# Side-chain swaps in a minibinder against acylphosphatase

The target was an acylphosphatase from Betaproteobacteria.

Target sequence: MPDAPSSGAPLARHLRISGKVQGVGYRIAFEQQARTLGLAGWVRNRLDGSVEALVAGEPKAIEAIIIWSHHGPAAAQVEDVAIIDAGDTALEPGKFERLRTA

Starting binder sequence: MELTEEQLERYSELEFRQDELFMILYQAPPGPLSKEQLNEIADRQQRHVREGAIDAEARFRDDALEAIEEAAGGISPELRERLERVLNR

The two are predicted to dock like this:
Amino acid sequence: MPDAPSSGAPLARHLRISGKVQGVGYRIAFEQQARTLGLAGWVRNRLDGSVEALVAGEPKAIEAIIIWSHHGPAAAQVEDVAIIDAGDTALEPGKFERLRTA
Amino acid sequence: MELTEEQLERYSELEFRQDELFMILYQAPPGPLSKEQLNEIADRQQRHVREGAIDAEARFRDDALEAIEEAAGGISPELRERLERVLNR
């Protein structure tokens, strides 16, 4: 694809996922998707019941995980995925973690 | 919900185990559990994760296996062993 490299740095997105998304394996499934797509970042539960994630990498990989995040694993019932541009985030390439609930 | 730092760390650890239980449930049963069964297990377990963080981790482990067995109508010995490995860490 002969696009001009529109980003010399990887794109990052901050996601807030709401619905029945905690206690159903959502974070592990999200982590597996992120690793398969080569994304860096993290995912965690929030005390308000939502799941929060930061993903960074190729724009198509970010698009793919956002699409997946609307569905999640079988028991999840995702009501909304709020997407916030994370800007310049210093993440180690190819490193994806699950973080503590906060 | 007000948790001390120690209780919050324990809560987060139990949440990780809960996620691992569900990954096993999605993959292991030779007849997959229905979405309704999975949701019923999740609803019952939500209370146990919170209570285990505050009071007793052992109660979380014992109640989790009972809830899964009741909602599923029984589980194979292989599935039971996999769940126990997560619960007994």
């Amino acid at each position: 694809m002969p696009d001009a490299p529109s980003s010399g740095a990887p794109l990052a997105r901050h996601l807030r996922i709401s619905g029945k998304v905690q206690g159903v394996g959502y974070r592990i499934a999200f982590e597996q998707q992120a690793r398969t797509l080569g994304l860096a970042g993290w995912v965690r539960n929030r005390l308000d019941g939502s799941v929060e994630a930061l993903v960074a990498g190729e724009p198509k990989a970010i698009e793919a995980i956002i699409i997946w995040s609307h569905h999640g694993p079988a028991a999840a019932q995702v009501e909304d995925v709020a997407i916030i541009d994370a800007g310049d985030t210093a993440l180690e390439p190819g490193k994806f973690e699950r973080l503590r609930t906060a | 919900m007000e948790l001390t730092e120690e209780q919050l760390e324990r809560y987060s650890e139990l949440e990780f185990r809960q996620d691992e239980l569900f990954m096993i449930l999605y993959q292991a049963p030779p007849g997959p559990l229905s979405k309704e069964q999975l949701n019923e297990i999740a609803d019952r377990q939500q209370r146990h994760v919170r209570e285990g963080a505050i009071d007793a981790e052992a109660r979380f482990r014992d109640d989790a296996l009972e809830a899964i067995e009741e909602a599923a109508g029984g589980i194979s010995p292989e599935l039971r062993e996999r769940l126990e490995r997560v619960l007994n860490r």

None of these binders was made or assayed, and every structure and binding effect described is a prediction.

## Gln18His and Phe22Tyr

Gln18His and Phe22Tyr, both in the binder's first helix, were together expected to reduce affinity. Gln18 had hydrogen-bonded to the backbone of target Gly23, and Phe22 had rested against target Val24 and Ala75. The mutant could not be placed reliably on the target, so neither swap could be singled out. The starting design remained the running best.

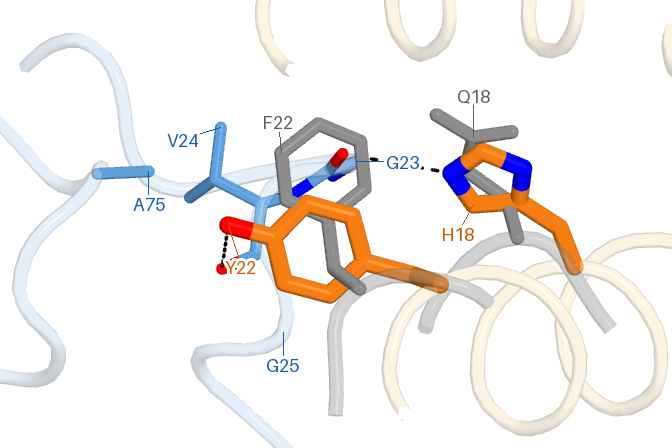
Gln18His and Phe22Tyr near target Gly23, Val24 and Ala75, with old side chains gray, new ones orange and target residues blue. Dashes in these pictures mark polar contacts in a single prediction; some don't hold up in repeat predictions, and the text doesn't count them.

## Asn39Val

Predicted affinity was essentially unchanged by Asn39Val, in the second helix. Asn39 had only grazed target Lys20, Ala75 and Gln77, whereas valine settled against Ala75. Elsewhere, binder Met23 gained contact with target Ala29 and binder Tyr11 lost contact with target Thr101, perhaps an even trade. The swap was not kept.

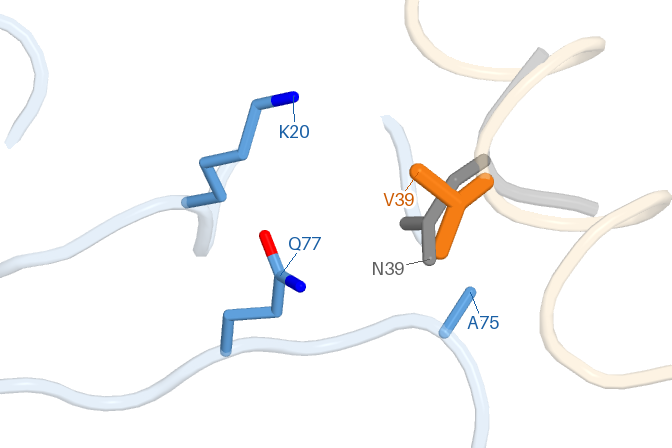
Asn39Val beside target Lys20, Ala75 and Gln77.

## Glu15Ser and Glu20Val

The first-helix pair Glu15Ser and Glu20Val was expected to reduce affinity and was dropped. Glu15 had hydrogen-bonded to target Asn45 and Thr101, and Glu20 had leaned on target Ile28. Serine was probably too short to replace those bonds, although no dependable model of the complex emerged to confirm this.

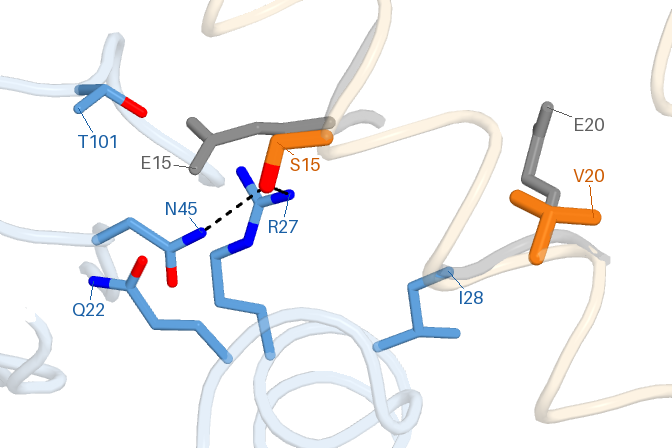
Glu15Ser and Glu20Val with target Arg27, Ile28, Asn45 and Thr101.

## Met23Gln and Asn39Asp

Reduced affinity was also predicted for Met23Gln with Asn39Asp, one swap in each of the first two helices. Gln23 kept methionine's contact with target Ile28 and added a hydrogen bond to target Gln32, while Asp39 formed a salt bridge with target Lys20. However, binder Glu15 and Glu20 lost their packing against target Asn45 and Ile28, respectively. Polar groups must shed water to pair, so the new bonds may have returned too little to cover these losses.

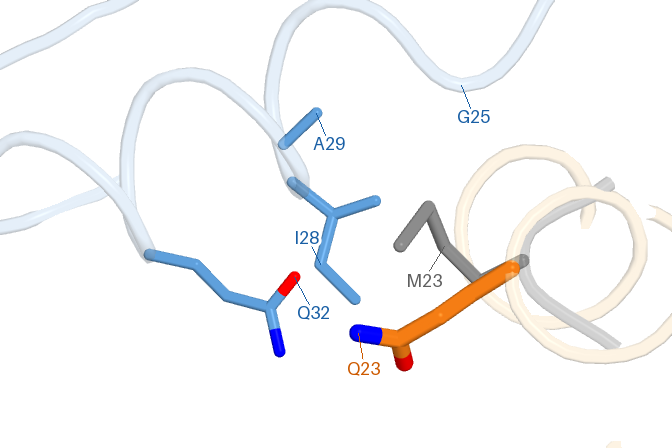
Met23Gln among target Gly25, Ile28, Ala29 and Gln32.

## Glu20Leu and Tyr26Lys

Combining Glu20Leu with Tyr26Lys in the first helix was expected to reduce affinity greatly, and the mutant had no trustworthy bound arrangement. Glu20 had touched target Ile28. Binder Tyr26 had lain against target Val24, Pro73, Ala74 and Ala75, hydrogen-bonding to the backbones of Val24 and Ala75. A flexible, charged lysine was plausibly a poor match for those nonpolar loop residues.

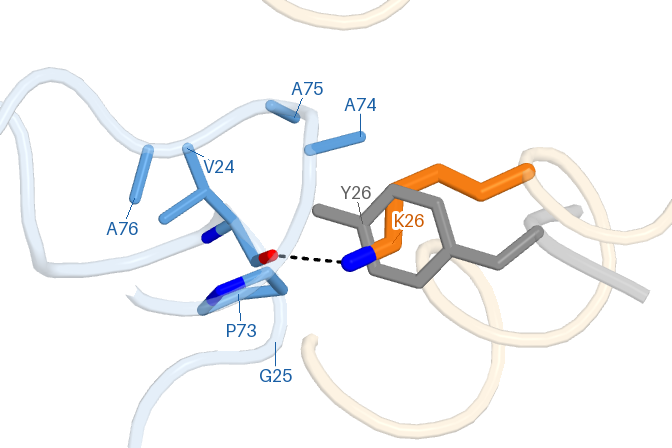
Tyr26Lys facing target Val24, Pro73, Ala74 and Ala75.

## Glu9Leu and Met23Gly

The first-helix swaps Glu9Leu and Met23Gly left expected affinity about level, and the starting design stayed in place. Position 9 only skimmed target Arg100 in either form, while glycine gave up most of methionine's contact with target Ile28. Binder Asp19 moved its hydrogen bond from the backbone of target Gly25 to that of Ile28 and gained a salt bridge with target Arg98, which may have compensated.

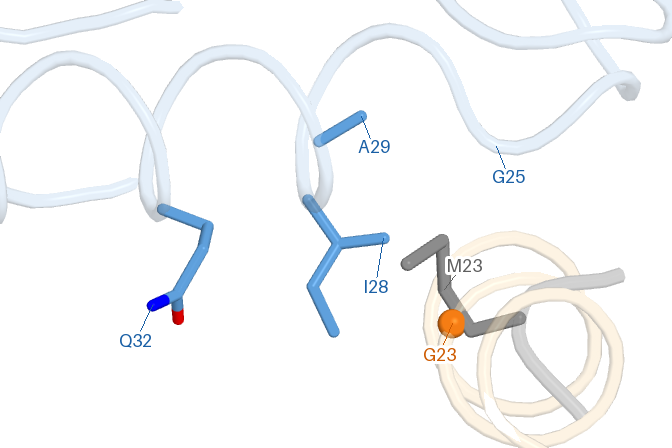
Met23Gly near target Gly25, Ile28 and Ala29.

## Phe16Trp and His48Phe

Phe16Trp with His48Phe was expected to enhance affinity, and this mutant became the running best. In the first helix, Phe16 had lain against target Arg27 and Arg98, and the larger indole kept both while reaching target Ile28. Binder Met23 also gained contact with target Gly25. Position 48, in the second helix, had no lasting contact before or after. Aromatic faces pair well with arginine, but the benefit could not be assigned to tryptophan alone.

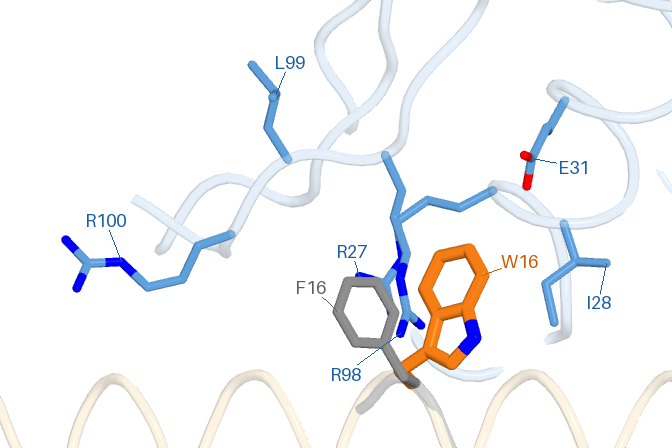
Phe16Trp with target Arg27, Ile28 and Arg98.

## Tyr26Leu

By itself, Tyr26Leu was expected to reduce affinity sharply, and it was discarded. Leucine held no stable contact, forfeiting tyrosine's hydrogen bond to the backbone of target Val24 and its packing across Val24, Pro73, Ala74 and Ala75. Binder Gln18 also lost its bond to target Gly23. Hydrophobicity alone was apparently insufficient where a long, flat ring with a hydroxyl had bridged the loops.

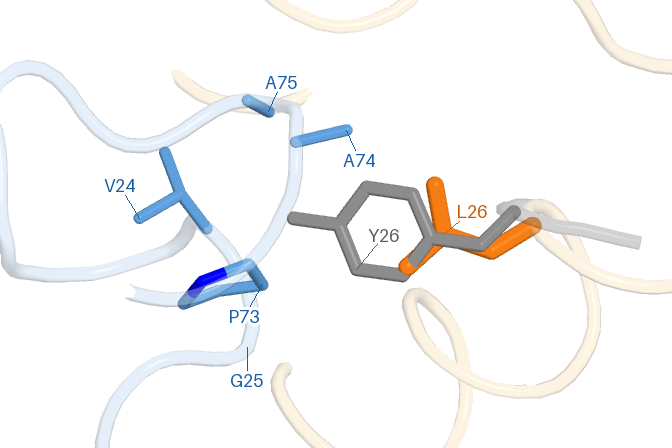
Tyr26Leu beside target Val24, Pro73, Ala74 and Ala75.

## Phe22Val and Gln46His

Little change in affinity was predicted for Phe22Val with Gln46His, and neither was retained. Valine preserved phenylalanine's contact with target Val24, suggesting that a ring was unnecessary there. Position 46, in the second helix, remained at the fringe of target Gln22.

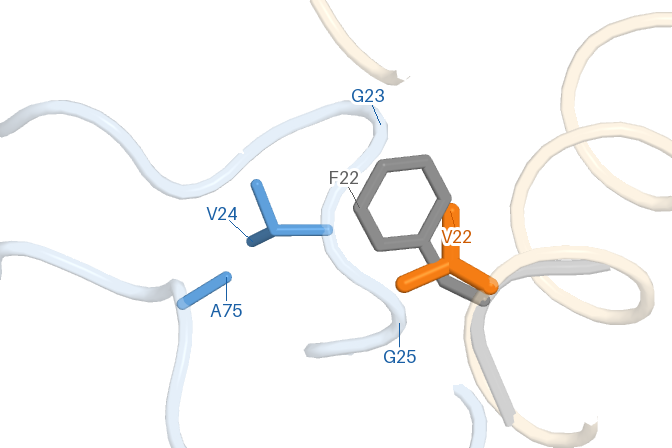
Phe22Val near target Gly23, Val24 and Ala75.

## Asp19Ile and Ala42Thr

A large reduction in affinity was expected from Asp19Ile with Ala42Thr, for which no reliable complex was obtained. From the first helix, Asp19 had hydrogen-bonded to the backbone of target Gly25, formed a salt bridge with target Arg27 and touched target Ile28. Ala42, in the second helix, had merely brushed target Gly23 and Val24. Isoleucine's inability to make the polar bonds was the likelier cause, though it was not isolated.

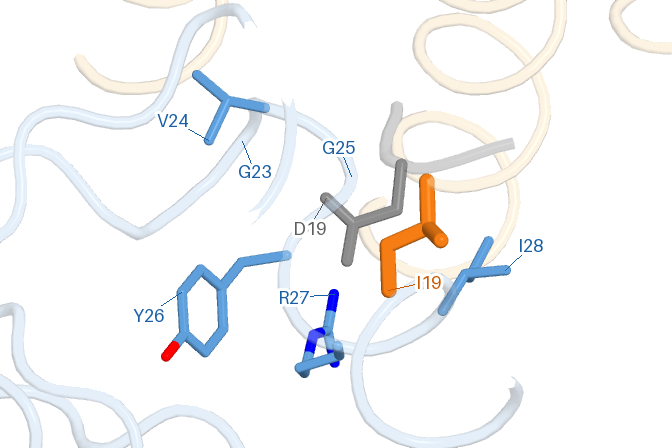
Asp19Ile, laid onto the earlier design's pose, with target Gly25, Arg27 and Ile28.

## Phe22Leu and Met23Ile

Phe22Leu and Met23Ile were predicted to be roughly neutral for affinity and were not carried forward. Leu22 still met target Val24, and Ile23 kept target Gly25 and Ile28 while losing Ala29. This stretch of the first helix seemed to accept nonpolar side chains of several shapes.

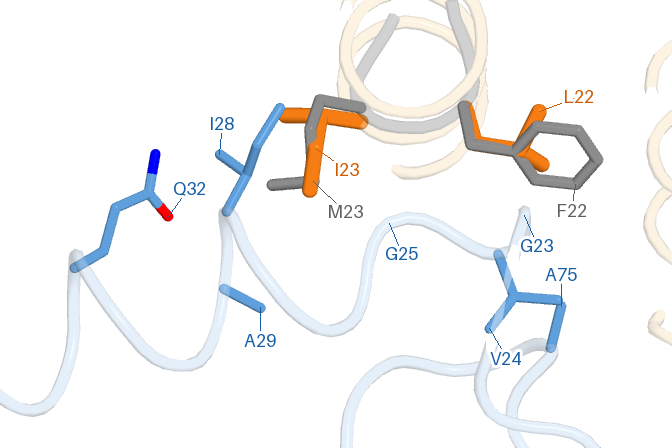
Phe22Leu and Met23Ile with target Val24, Gly25, Ile28 and Ala29.

## Glu5Asp, Asp19Val and Leu38Trp

Together, Glu5Asp, Asp19Val and Leu38Trp were expected to reduce affinity severely. Glu5, early in the first helix, had paired with target Arg100, and Leu38, in the second, had touched target Ala75. The mutant's placement was too uncertain to reveal new contacts. Valine could not have reproduced the bonds of Asp19 to target Gly25 and Arg27, but the shorter acid or the bulky tryptophan may also have contributed.

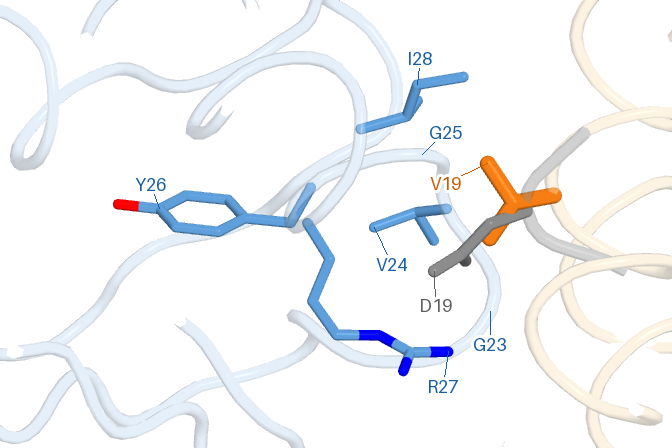
Asp19Val beside target Gly25, Arg27 and Ile28.

## Phe22Met

The single swap Phe22Met was expected to enhance affinity, and it joined Trp16 and Phe48 in the running best. Methionine lay against target Val24 as phenylalanine had, while binder Leu38 lost contact with target Ala75, so the contacts did not explain the gain. An unbranched, flexible chain may have fitted the loop more comfortably than the rings or branched chains tried earlier.

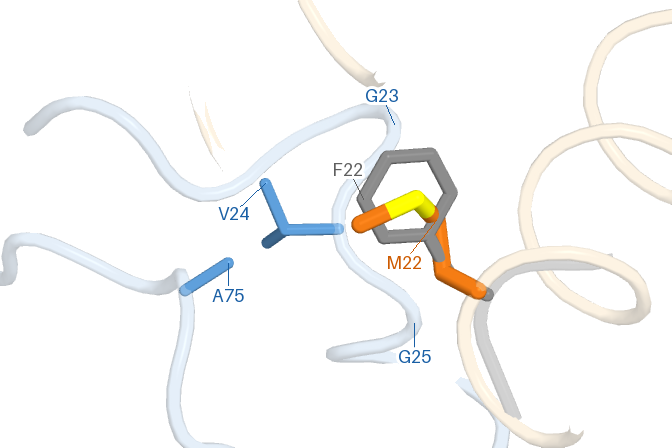
Phe22Met near target Gly23, Val24 and Ala75.

## Trp16Phe and Ala56Leu

The reversion Trp16Phe, accompanied by Ala56Leu, was expected to reduce affinity and was set aside. Phenylalanine retained target Arg98 but lost tryptophan's contacts with target Arg27 and Ile28. Position 56, in a binder loop, made no persistent contact in either form, although an effect on the binder's own fold could not be excluded.

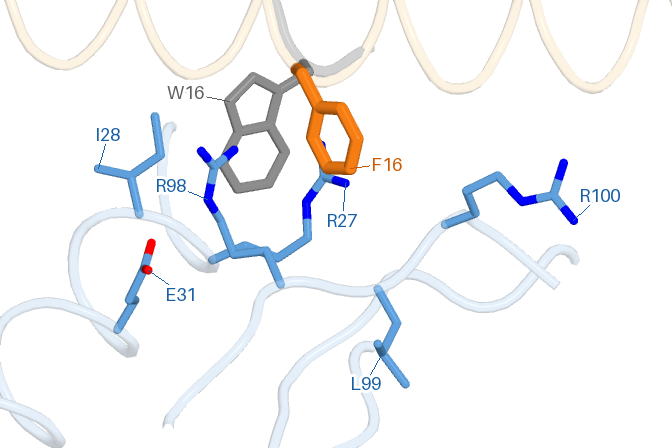
Trp16Phe with target Arg27, Ile28 and Arg98.

## Trp16Val

With Trp16Val alone, predicted affinity stayed about the same, and tryptophan was kept. Valine scarcely reached target Arg27 and Arg98 and no longer met Ile28, so the contacts did not account for this tolerance. The result argued against reading the earlier mutants at position 16 as a simple preference for size.

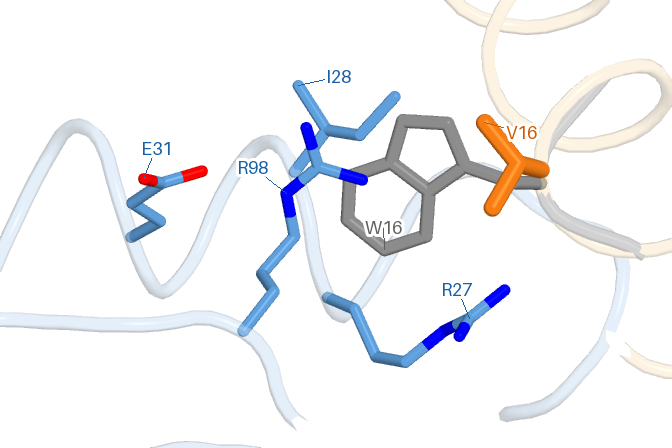
Trp16Val facing target Arg27, Ile28 and Arg98.

## Pro29Leu, Pro32Arg and Asn39Gln

Enhanced affinity was expected from Pro29Leu, Pro32Arg and Asn39Gln, and all three entered the running best. Binder loop positions 29 and 32 had no stable target contact before or after. Where Asn39 had only grazed the target, Gln39 lay against its Lys20 and Ala75 and hydrogen-bonded to the Ala75 backbone. Binder Lys35 also gained hydrogen bonds to target Gln77 and the backbone of Ala76. Glutamine's extra methylene may have supplied the reach, though replacing the prolines could also have repositioned the second helix.

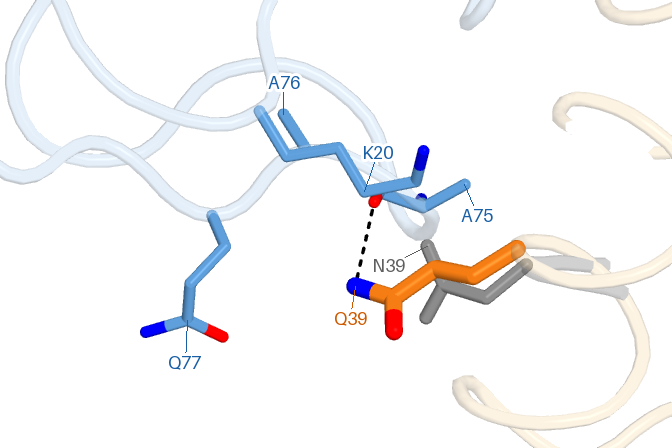
Asn39Gln among target Lys20, Ala75, Ala76 and Gln77.

## Ser12Trp and Tyr26Leu

Ser12Trp with Tyr26Leu, both in the first helix, was expected to reduce affinity. Trp12 covered target Arg100 and Thr101 but lacked serine's hydrogen bond to the Thr101 backbone. Leu26 touched only target Ala75, without tyrosine's backbone bonds or broad packing, in line with the earlier loss from that swap alone.

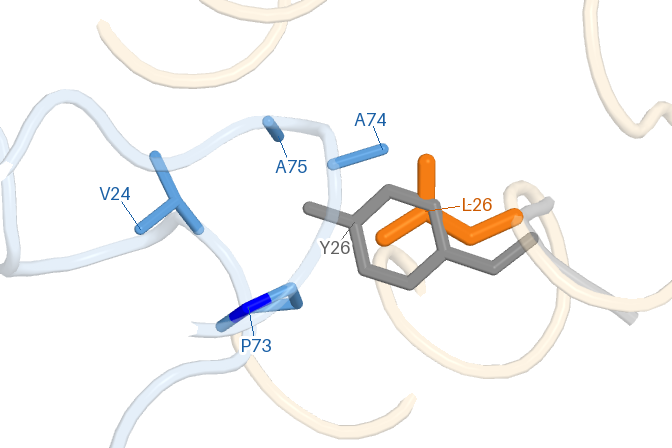
Tyr26Leu with target Val24, Pro73, Ala74 and Ala75.

## Asp19Glu

Asp19Glu was predicted to reduce affinity relative to the running best. The longer side chain hydrogen-bonded to the backbone of target Gly23 instead of Gly25, and it touched target Arg27 without forming aspartate's salt bridge. Binder Glu15 took up a salt bridge with that arginine but lost its backbone hydrogen bond to it. Since the charge was conserved, the exact placement of the carboxylate appeared to matter.

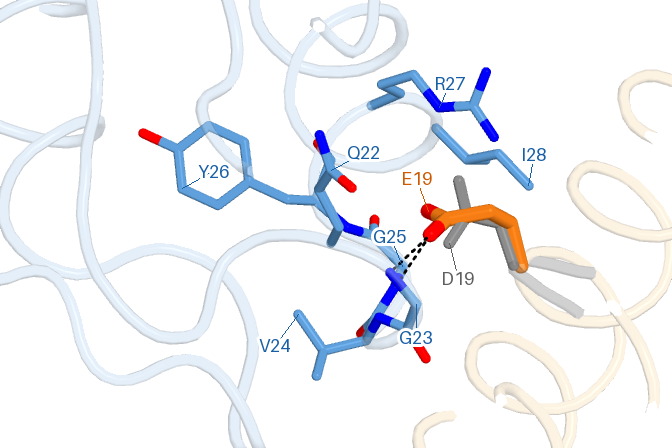
Asp19Glu beside target Gly23, Gly25, Arg27 and Ile28.

## Met23Leu, Lys35Phe and Ala42Phe

The combination of Met23Leu, Lys35Phe and Ala42Phe was expected to reduce affinity greatly. Leu23 kept target Ile28 but lost Gly25 and Ala29. In the second helix, Phe35 still met target Ala75 but could not make lysine's hydrogen bonds, and Phe42 found no lasting contact. Binder Tyr26 also came away from target Val24, suggesting a wider disturbance that could not be traced to one swap.

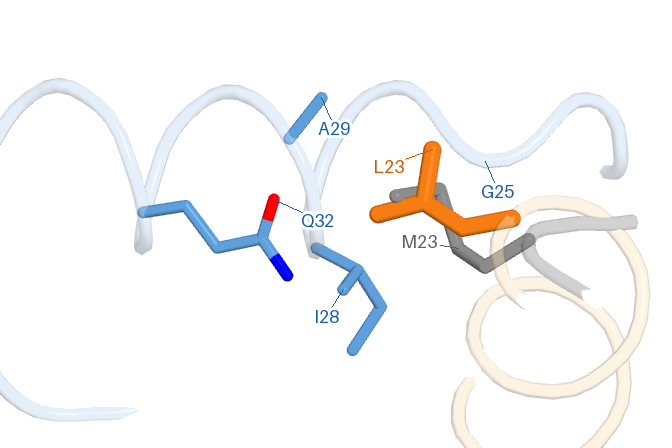
Met23Leu near target Gly25, Ile28 and Ala29.

## The resulting design and the target's preferences

The best design overall carried Phe16Trp, Phe22Met, Pro29Leu, Pro32Arg, Asn39Gln and His48Phe. Together they were expected to enhance affinity greatly over the start, and the interface was modelled with confidence.

Final binder sequence: MELTEEQLERYSELEWRQDELMMILYQALPGRLSKEQLQEIADRQQRFVREGAIDAEARFRDDALEAIEEAAGGISPELRERLERVLNR

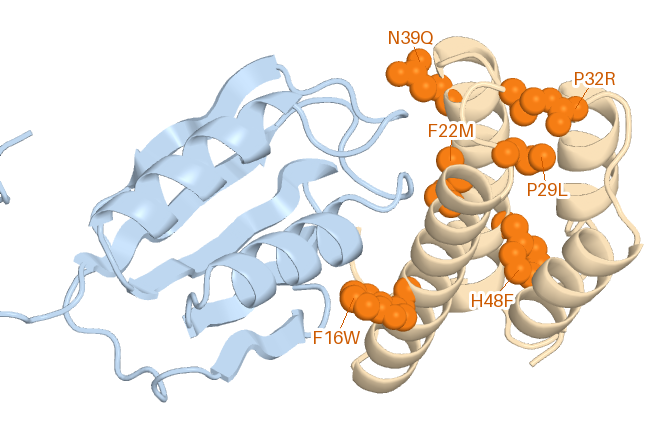
The whole final complex, with the target pale blue, the binder pale orange and side chains that differ from the start as orange spheres.

The predictions favored a first helix that bonded precisely to the backbone of the target's loops. The clearest preferences were aspartate at binder position 19, engaging target Gly25 and Arg27, and tyrosine at position 26, spanning target Val24 and Pro73 to Ala75. Binder Glu15, bonded to target Asn45 and Thr101, also seemed worth keeping, on less direct evidence.

Around these residues, the models preferred methionine at binder position 22 against target Val24. Binder Trp16 and Met23 covered target Ile28, though both positions tolerated some smaller residues. In the second helix, the favored design used the long polar side chains of Lys35 and Gln39 to reach the target loop from Ala75 to Gln77.

The predictions disfavored lengthening binder Asp19 or replacing the ring of binder Tyr26 with leucine. Combinations that made position 19 nonpolar, put lysine at 26 or placed phenylalanines at 35 and 42 also fared badly, and new contacts were no assurance of higher predicted affinity when established ones were lost.